# Editing a Minibinder Against a CPCC Domain Protein

Target, a cysteine-rich CPCC domain-containing protein from Flavobacteriales (possibly one domain of it): MDKNNHTSTSQCICCGYFSLEQKGAAEICTVCFWEDDGETDLDVISNPNVMTLREGRDNFLKFGAHDKQYIKDVVKNPETIFKKGNLPTY

Starting minibinder, 91 residues: QSLKELSFGAASLVRGDLSSEEARRMAREVIEEMVDLIIEVAPELEEEAMELKRRVREALERSGEEAEEEIKEVLMALIQIAKPIRHAAQQ

Modelled complex:
């Protein structure tokens, strides 16, 4: 019985953390604030994120959110809450 | 219409052509509905949301590329303001 674990089963393609309950369901990732709209092409603008996935990934590496304005909104210390995997590029 | 659906509509308008009267009317309607919803669920944002509404009202009295860019900037700002509200609602 899963009493106190996180219930996320899907990886955010922006930050790599397994923070999403459903893939491609427009869920906003609590770790980086990327909205998972099902777009996987690095260089196509994601409409709800108003930038490309490449830009969002670069931003997360730089300052911990897909866009600077969400730095205060993202969860702190996500590595203590969620597992992280390799980012899919293939 | 939900704030999520309005945000998707706003994003489509940002990527589109806002030179036609129909597109400009759609942008005004989306912006006004987003502002109303933001104020309803996050009243602390009222001043910021009303300023965006004022900016678009003024831009709609003009024509040309500068006015279109101002409308798009307002749409983008609303998409960005809405995201934390939408995130809180999914939690």
């Amino acid at each position: 019985m899963d009493k106190n674990n996180h219930t996320s089963t899907s990886q955010c393609i922006c930050c790599g953390y397994f923070s999403l309950e459903q893939k491609g369901a427009a869920e906003i990732c609590t770790v980086c604030f990327w909205e998972d709209d099902g777009e996987t092409d690095l260089d196509v603008i994601s409409n709800p994120n108003v930038m490309t996935l490449r830009e969002g990934r670069d931003n997360f590496l730089k300052f911990g959110a897909h866009d600077k304005q969400y730095i205060k909104d993202v969860v702190k210390n996500p590595e203590t809450i969620f597992k992280k995997g390799n980012l899919p590029t293939y | 219409q939900s704030l999520k659906e309005l945000s998707f509509g706003a994003a489509s308008l940002v990527r589109g052509d806002l030179s036609s009267e129909e597109a400009r009317r759609m942008a005004r309607e989306v912006i006004e509905e987003m502002v109303d919803l933001i104020i309803e669920v996050a009243p602390e944002l009222e001043e910021e949301a009303m300023e965006l509404k004022r900016r678009v009202r003024e831009a709609l009295e003009r024509s040309g590329e500068e006015a279109e860019e101002e409308i798009k900037e307002v749409l983008m700002a609303l998409i960005q303001i809405a995201k934390p509200i939408r995130h809180a609602a999914q939690q």

The target site includes strand residues Ile28, Phe33 and Glu35, helical residues Asn47, Pro48, Asn49 and Asp73, and loop residues Thr30, Ile45, Val50, His66, Gln69 and Tyr70. The binder meets it with helix 1 (positions 8 to 15 at the interface) and helix 4 (positions 76 to 90).

All structures and binding changes here are computed, not measured. Each variant is made from and compared with the template, the best design so far. Edits are always to the binder.

## Variant 1

Q: Lys83 rests against target Ile28, Phe33 and Tyr70 and hydrogen-bonds to Asn49, His66 and the Phe33 backbone. Gln90 touches target Ile28 and hydrogen-bonds to its backbone. Up, down or flat: how do Lys83 to Arg and Gln90 to Ile affect predicted binding?

A: Down, sharply. No reliable bound arrangement emerges. Isoleucine cannot make glutamine's side-chain hydrogen bond, but either edit could be responsible.

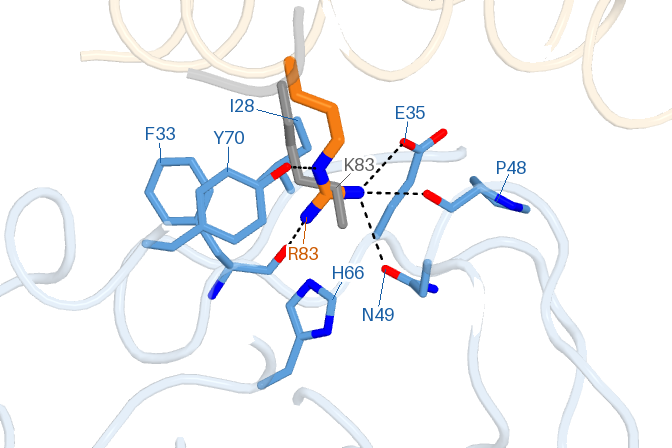
Lys83 to Arg, with the old side chain gray, the new one orange, and target residues including Phe33 and Glu35 blue. Here and below, any dashes link polar atoms that lie close in one sampled model; the text counts only contacts that most of the models share.

## Variant 2

Q: Ala77 has no lasting target contact. Gln80 touches target Gln69, hydrogen-bonds to it, and makes a backbone hydrogen bond with target Tyr70. Which way does predicted binding move with Ala77 to Glu and Gln80 to Ile?

A: Strongly upward, and both edits enter the template. Glu77 finds no steady partner, while Ile80 lies against target Gln69 and Tyr70. Nonpolar packing may suit this loop better, though neither edit is tested alone.

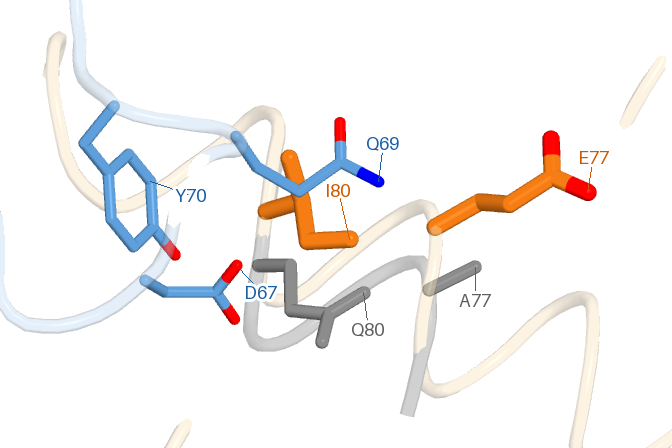
Gln80 to Ile and Ala77 to Glu, with target Asp67, Gln69 and Tyr70.

## Variant 3

Q: Ile79 grazes target Val50 and Tyr70. His87 contacts target Ile28, Thr30 and Phe33, hydrogen-bonding to Thr30. Are Ile79 to Gln and His87 to Arg expected to increase affinity?

A: No; a large decrease is expected. Arg87 keeps those contacts and adds a hydrogen bond to the target's Ile28 backbone, while Gln79 makes only glancing contacts. Losing hydrophobic bulk at 79 may be the cost.

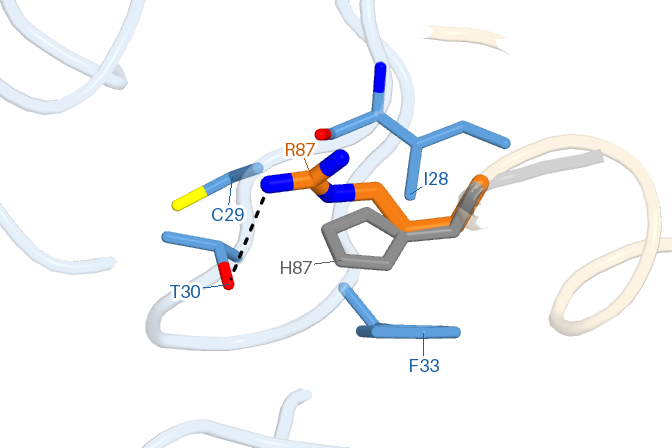
His87 to Arg, with target Ile28, Thr30 and Phe33.

## Variant 4

Q: Arg15 touches target Ile45 and hydrogen-bonds to target Asn47. Does Arg15 to Leu send predicted binding up or down, or leave it flat?

A: Up, and Leu15 joins the template. It packs against target Ile45 and Val50. Covering this hydrophobic pair apparently outweighs the lost hydrogen bond.

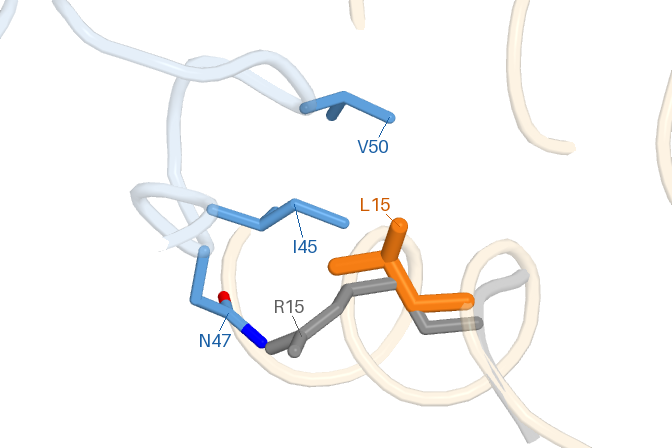
Arg15 to Leu, with target Ile45, Asn47 and Val50.

## Variant 5

Q: His87 sits against target Ile28, Phe33 and its hydrogen-bond partner Thr30. Where does predicted binding move with His87 to Thr?

A: It stays about flat, so the template stands. Thr87 retains target Ile28 and Phe33 but loses Thr30, suggesting that this hydrogen bond is dispensable.

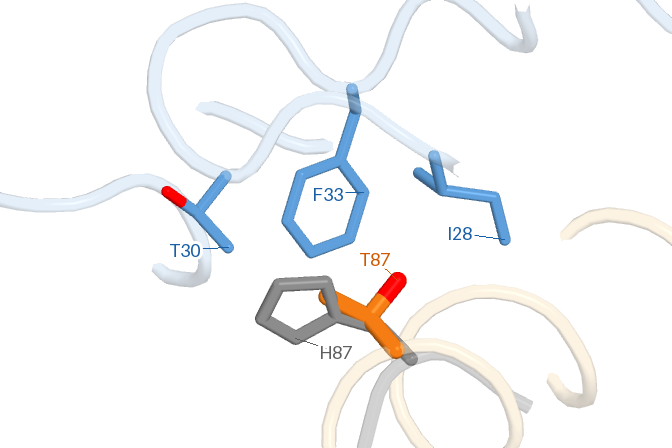
His87 to Thr, with target Ile28, Thr30 and Phe33.

## Variant 6

Q: Ser12 hydrogen-bonds to target Asn47, and Leu15 covers target Ile45 and Val50. Are Ser12 to Met and Leu15 to Arg expected to raise affinity?

A: No; a decrease is expected. Met12 only brushes Asn47, Arg15 trades Val50 for a hydrogen bond to Asn47, and binder Phe8 swaps packing against target Pro48 for a backbone bond to Asn47. Undoing the favorable leucine edit probably contributes.

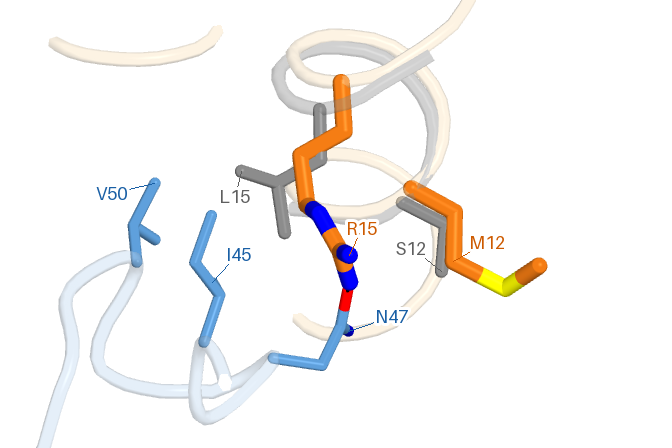
Leu15 to Arg and Ser12 to Met, with target Ile45, Asn47 and Val50.

## Variant 7

Q: Met76 touches target Val50, and Lys83 hydrogen-bonds to target Phe33, Asn49 and His66. Up, down or flat: what is predicted for Met76 to Trp with Lys83 to Glu?

A: Far down, with no dependable model of the complex. Glutamate cannot donate lysine's hydrogen bonds and may repel target Glu35. The bulky tryptophan could also interfere.

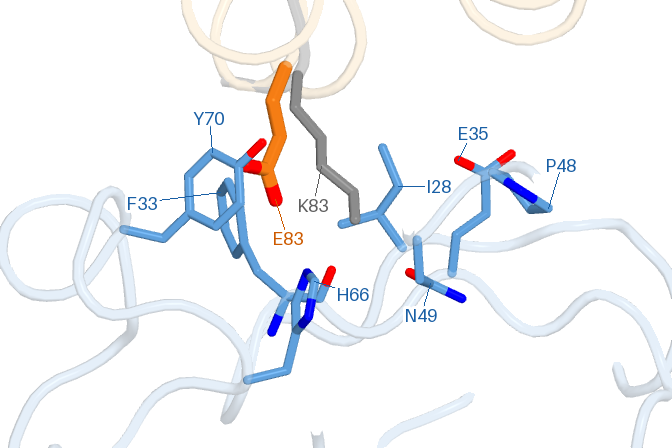
Lys83 to Glu laid onto the template's pose, with target Phe33, Glu35, Asn49 and His66.

## Variant 8

Q: Ala11 touches target Asn47, and His87 meets target Ile28, Thr30 and Phe33. Which direction does predicted binding take with Ala11 to Glu and His87 to Thr?

A: Downward. Glu11 contacts target Asn47 and Pro48 but brings negative charge near Glu35, and binder Phe8 and Ser12 lose contacts. Thr87 again loses Thr30. Since that edit alone is neutral, repulsion at 11 is the likelier cause.

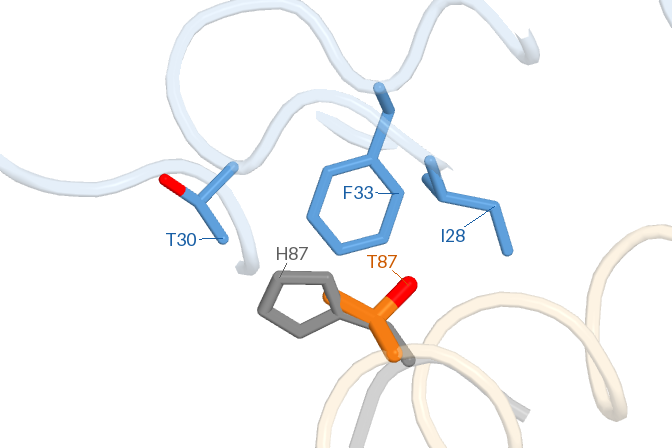
His87 to Thr, with target Ile28, Thr30 and Phe33.

## Variant 9

Q: Ala11 rests on target Asn47, while Lys83 both packs and hydrogen-bonds around target Phe33. Are Ala11 to Gln and Lys83 to Met expected to strengthen binding?

A: No; a steep drop is expected. The binder cannot be placed with confidence. Methionine has roughly lysine's shape without its charged, hydrogen-bonding tip, which may explain the loss, although Gln11 could contribute.

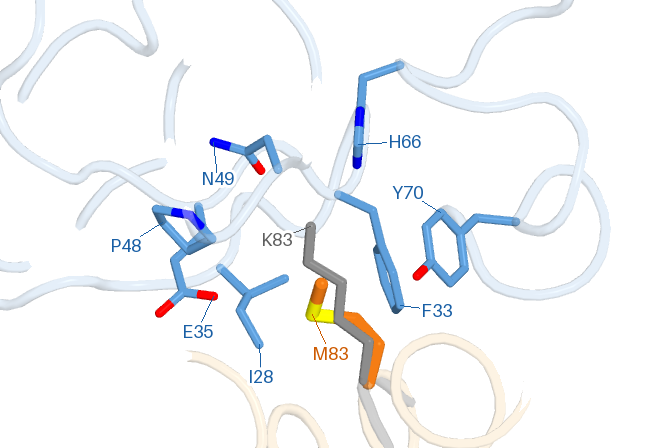
Lys83 to Met laid onto the template's pose, with target Phe33, Asn49 and His66.

## Variant 10

Q: Lys83 hydrogen-bonds to target Asn49, His66 and the Phe33 backbone. Up, down or flat: how does Lys83 to Arg alone affect predicted binding?

A: Essentially flat, and lysine stays. Arg83 preserves the contacts, adding a salt bridge to target Glu35 and a hydrogen bond to the Pro48 backbone without evident benefit. Either positive side chain seems to fit. This casts suspicion on Gln90 to Ile in variant 1, although the template there differs.

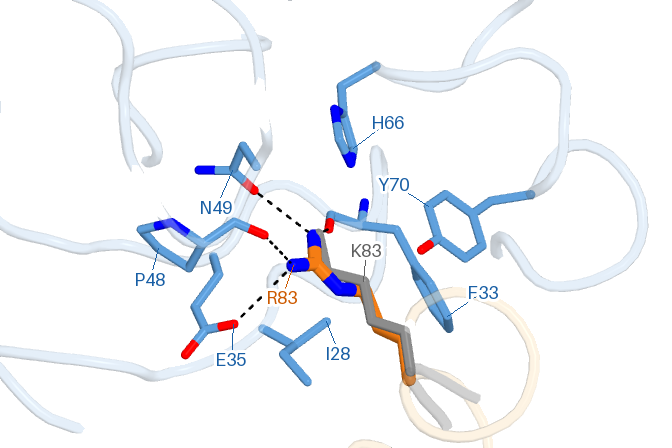
Lys83 to Arg, with target Phe33, Glu35, Pro48, Asn49 and His66.

## Variant 11

Q: Alongside its hydrogen bonds, Lys83 packs against target Ile28, Phe33 and Tyr70. Which way does predicted binding move with Lys83 to Phe?

A: Steeply downward. The binder docks differently, with Phe83 just grazing target Glu35. A rigid, uncharged ring probably cannot satisfy lysine's polar partners.

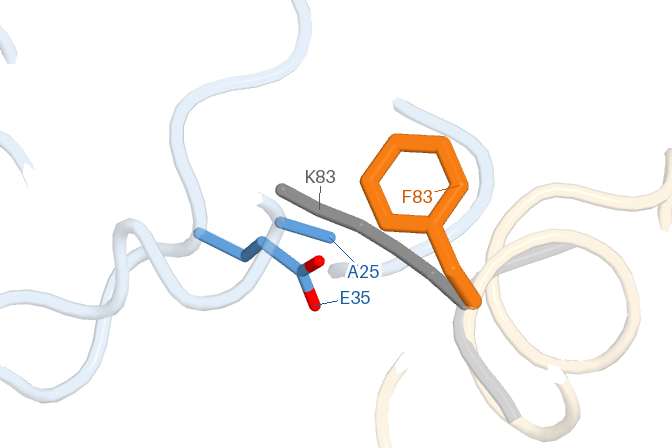
Lys83 to Phe, with the old binder laid onto the new pose beside target Ala25 and Glu35.

## Variant 12

Q: His87 touches target Ile28, Thr30 and Phe33, with a hydrogen bond to Thr30. Is His87 to Arg expected to increase affinity?

A: No; little change is expected, and histidine stays. Arg87 keeps the packing and bonds to the target's Ile28 backbone instead of Thr30. This tolerance points to Ile79 to Gln as the likely problem in variant 3, though the light contacts at 79 do not explain why.

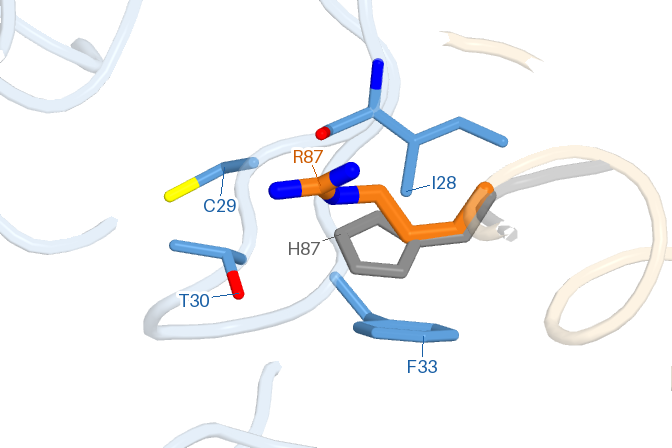
His87 to Arg, with target Ile28, Thr30 and Phe33.

## Variant 13

Q: Ser12 hydrogen-bonds to target Asn47. Is predicted binding up, down or flat with Ser12 to Leu?

A: About flat, so serine remains. Leu12 leans on Asn47, while binder Ala11 loses that contact. The new packing may offset what is lost.

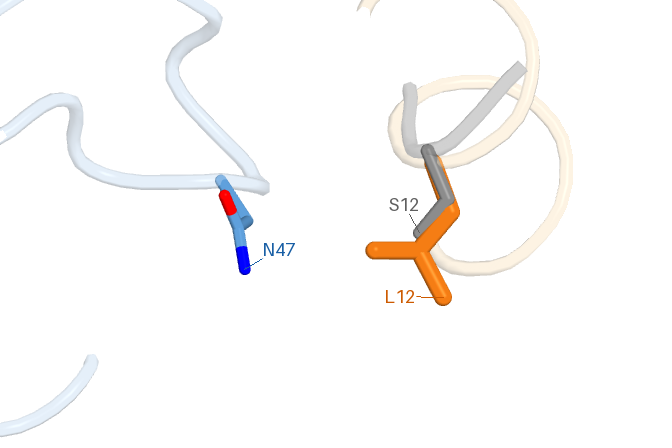
Ser12 to Leu, with target Asn47.

## Variant 14

Q: Met76 lies against target Val50. Which direction does predicted binding move with Met76 to Leu?

A: Hardly anywhere, and methionine remains. Leu76 also meets Val50, and binder Ile80 picks up contact with target Tyr70. Either medium-sized hydrophobic side chain appears adequate.

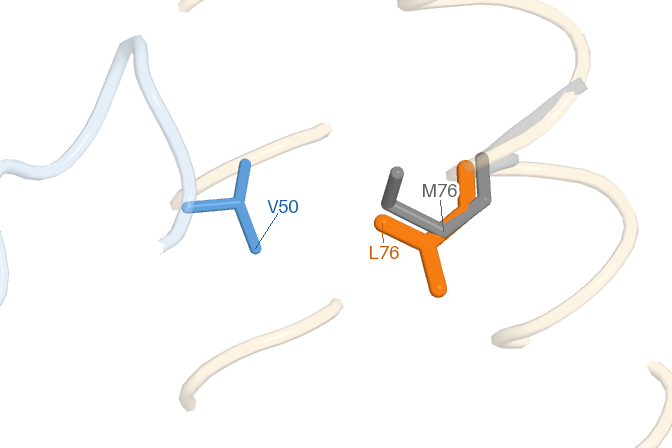
Met76 to Leu, with target Val50.

## Variant 15

Q: Ala11 touches target Asn47, and Pro84 rests against target Phe33 and Asp73. Are Ala11 to Thr and Pro84 to His expected to improve affinity?

A: No; a large decrease is expected. Thr11 contacts target Asn47 and Val50, binder Phe8 leaves target Pro48, and His84 exchanges proline's packing for a hydrogen bond to Asp73. Lost contact with the Phe33 ring or crowding at 11 could be responsible.

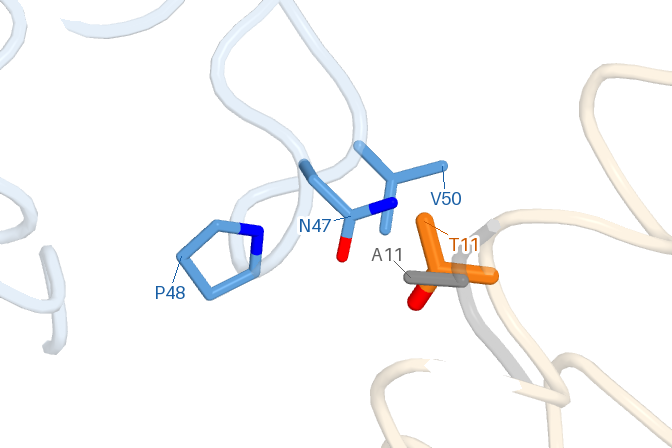
Ala11 to Thr, with target Asn47, Pro48 and Val50.

## Variant 16

Q: Lys83 hydrogen-bonds to target Phe33, Asn49 and His66, and Pro84 touches target Phe33 and Asp73. Up, down or flat: what is predicted for Lys83 to Phe with Pro84 to Phe?

A: Far down. The binder shifts, leaving Phe83 against target Ala26 and Glu35 and Phe84 without a stable partner. Phe83 alone is already very costly, so the effect of Phe84 is unclear.

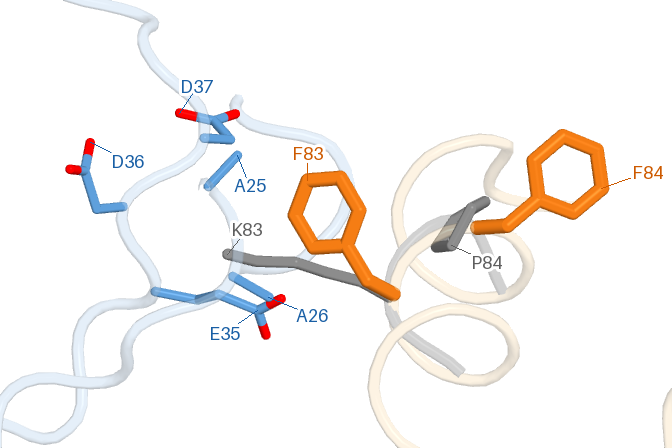
Lys83 to Phe and Pro84 to Phe, with the old binder laid onto the new pose beside target Ala26 and Glu35.

## Variant 17

Q: Leu15 covers target Ile45 and Val50. Arg86 touches target Ile28 and forms a salt bridge with target Glu35. Where does predicted binding move with Leu15 to His and Arg86 to Lys?

A: Sharply downward. Lys86 keeps both interactions, but His15 retains only Ile45. Binder Phe8 loses target Pro48, while binder Ile79 gains Val50. A more polar residue on the hydrophobic patch is a plausible cause, though the edits are not separated.

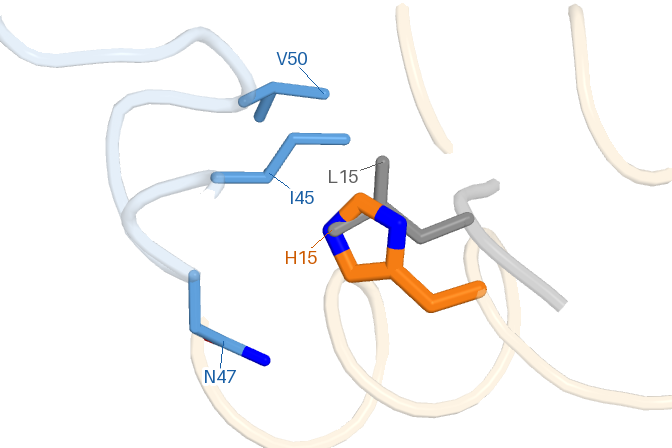
Leu15 to His, with target Ile45, Asn47 and Val50.

## What the target wants

The best design is variant 4, which carries Arg15 to Leu, Ala77 to Glu and Gln80 to Ile and is predicted to bind far better than the start.

Final sequence: QSLKELSFGAASLVLGDLSSEEARRMAREVIEEMVDLIIEVAPELEEEAMELKRRVREALERSGEEAEEEIKEVLMELIIIAKPIRHAAQQ

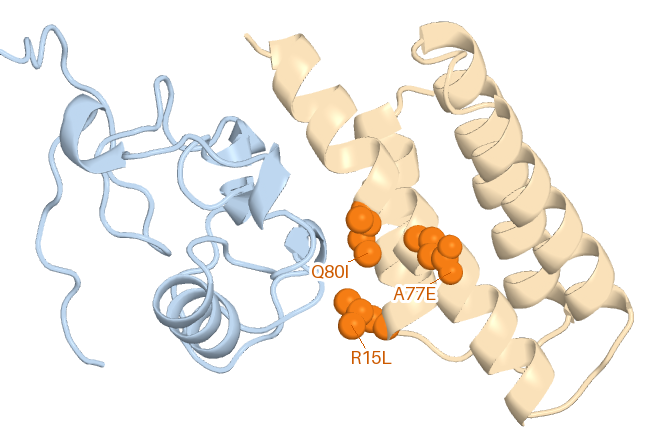
The final complex, with the target pale blue, the binder pale orange, and side chains that differ from the start as orange spheres.

The predictions favor a long, positive hydrogen-bond donor, lysine or arginine, at binder position 83, reaching target Asn49, His66 and the Phe33 backbone. Elsewhere they favor nonpolar packing: leucine at 15 over target Ile45 and Val50, methionine or leucine at 76, and isoleucine at 80, tested only together with Glu77.

Position 87 accepts histidine, threonine or arginine, all touching target Ile28 and Phe33, and position 12 accepts serine or leucine. On the weaker evidence of paired edits, the predictions favor keeping binder Ala11, Ile79, Pro84 and Gln90, along with Arg86 opposite target Glu35.

They disfavor phenylalanine at 83, and probably methionine or glutamate there too, as well as polar residues at 15 and negative charge near target Glu35. An extra hydrogen bond or salt bridge does not by itself improve predicted binding.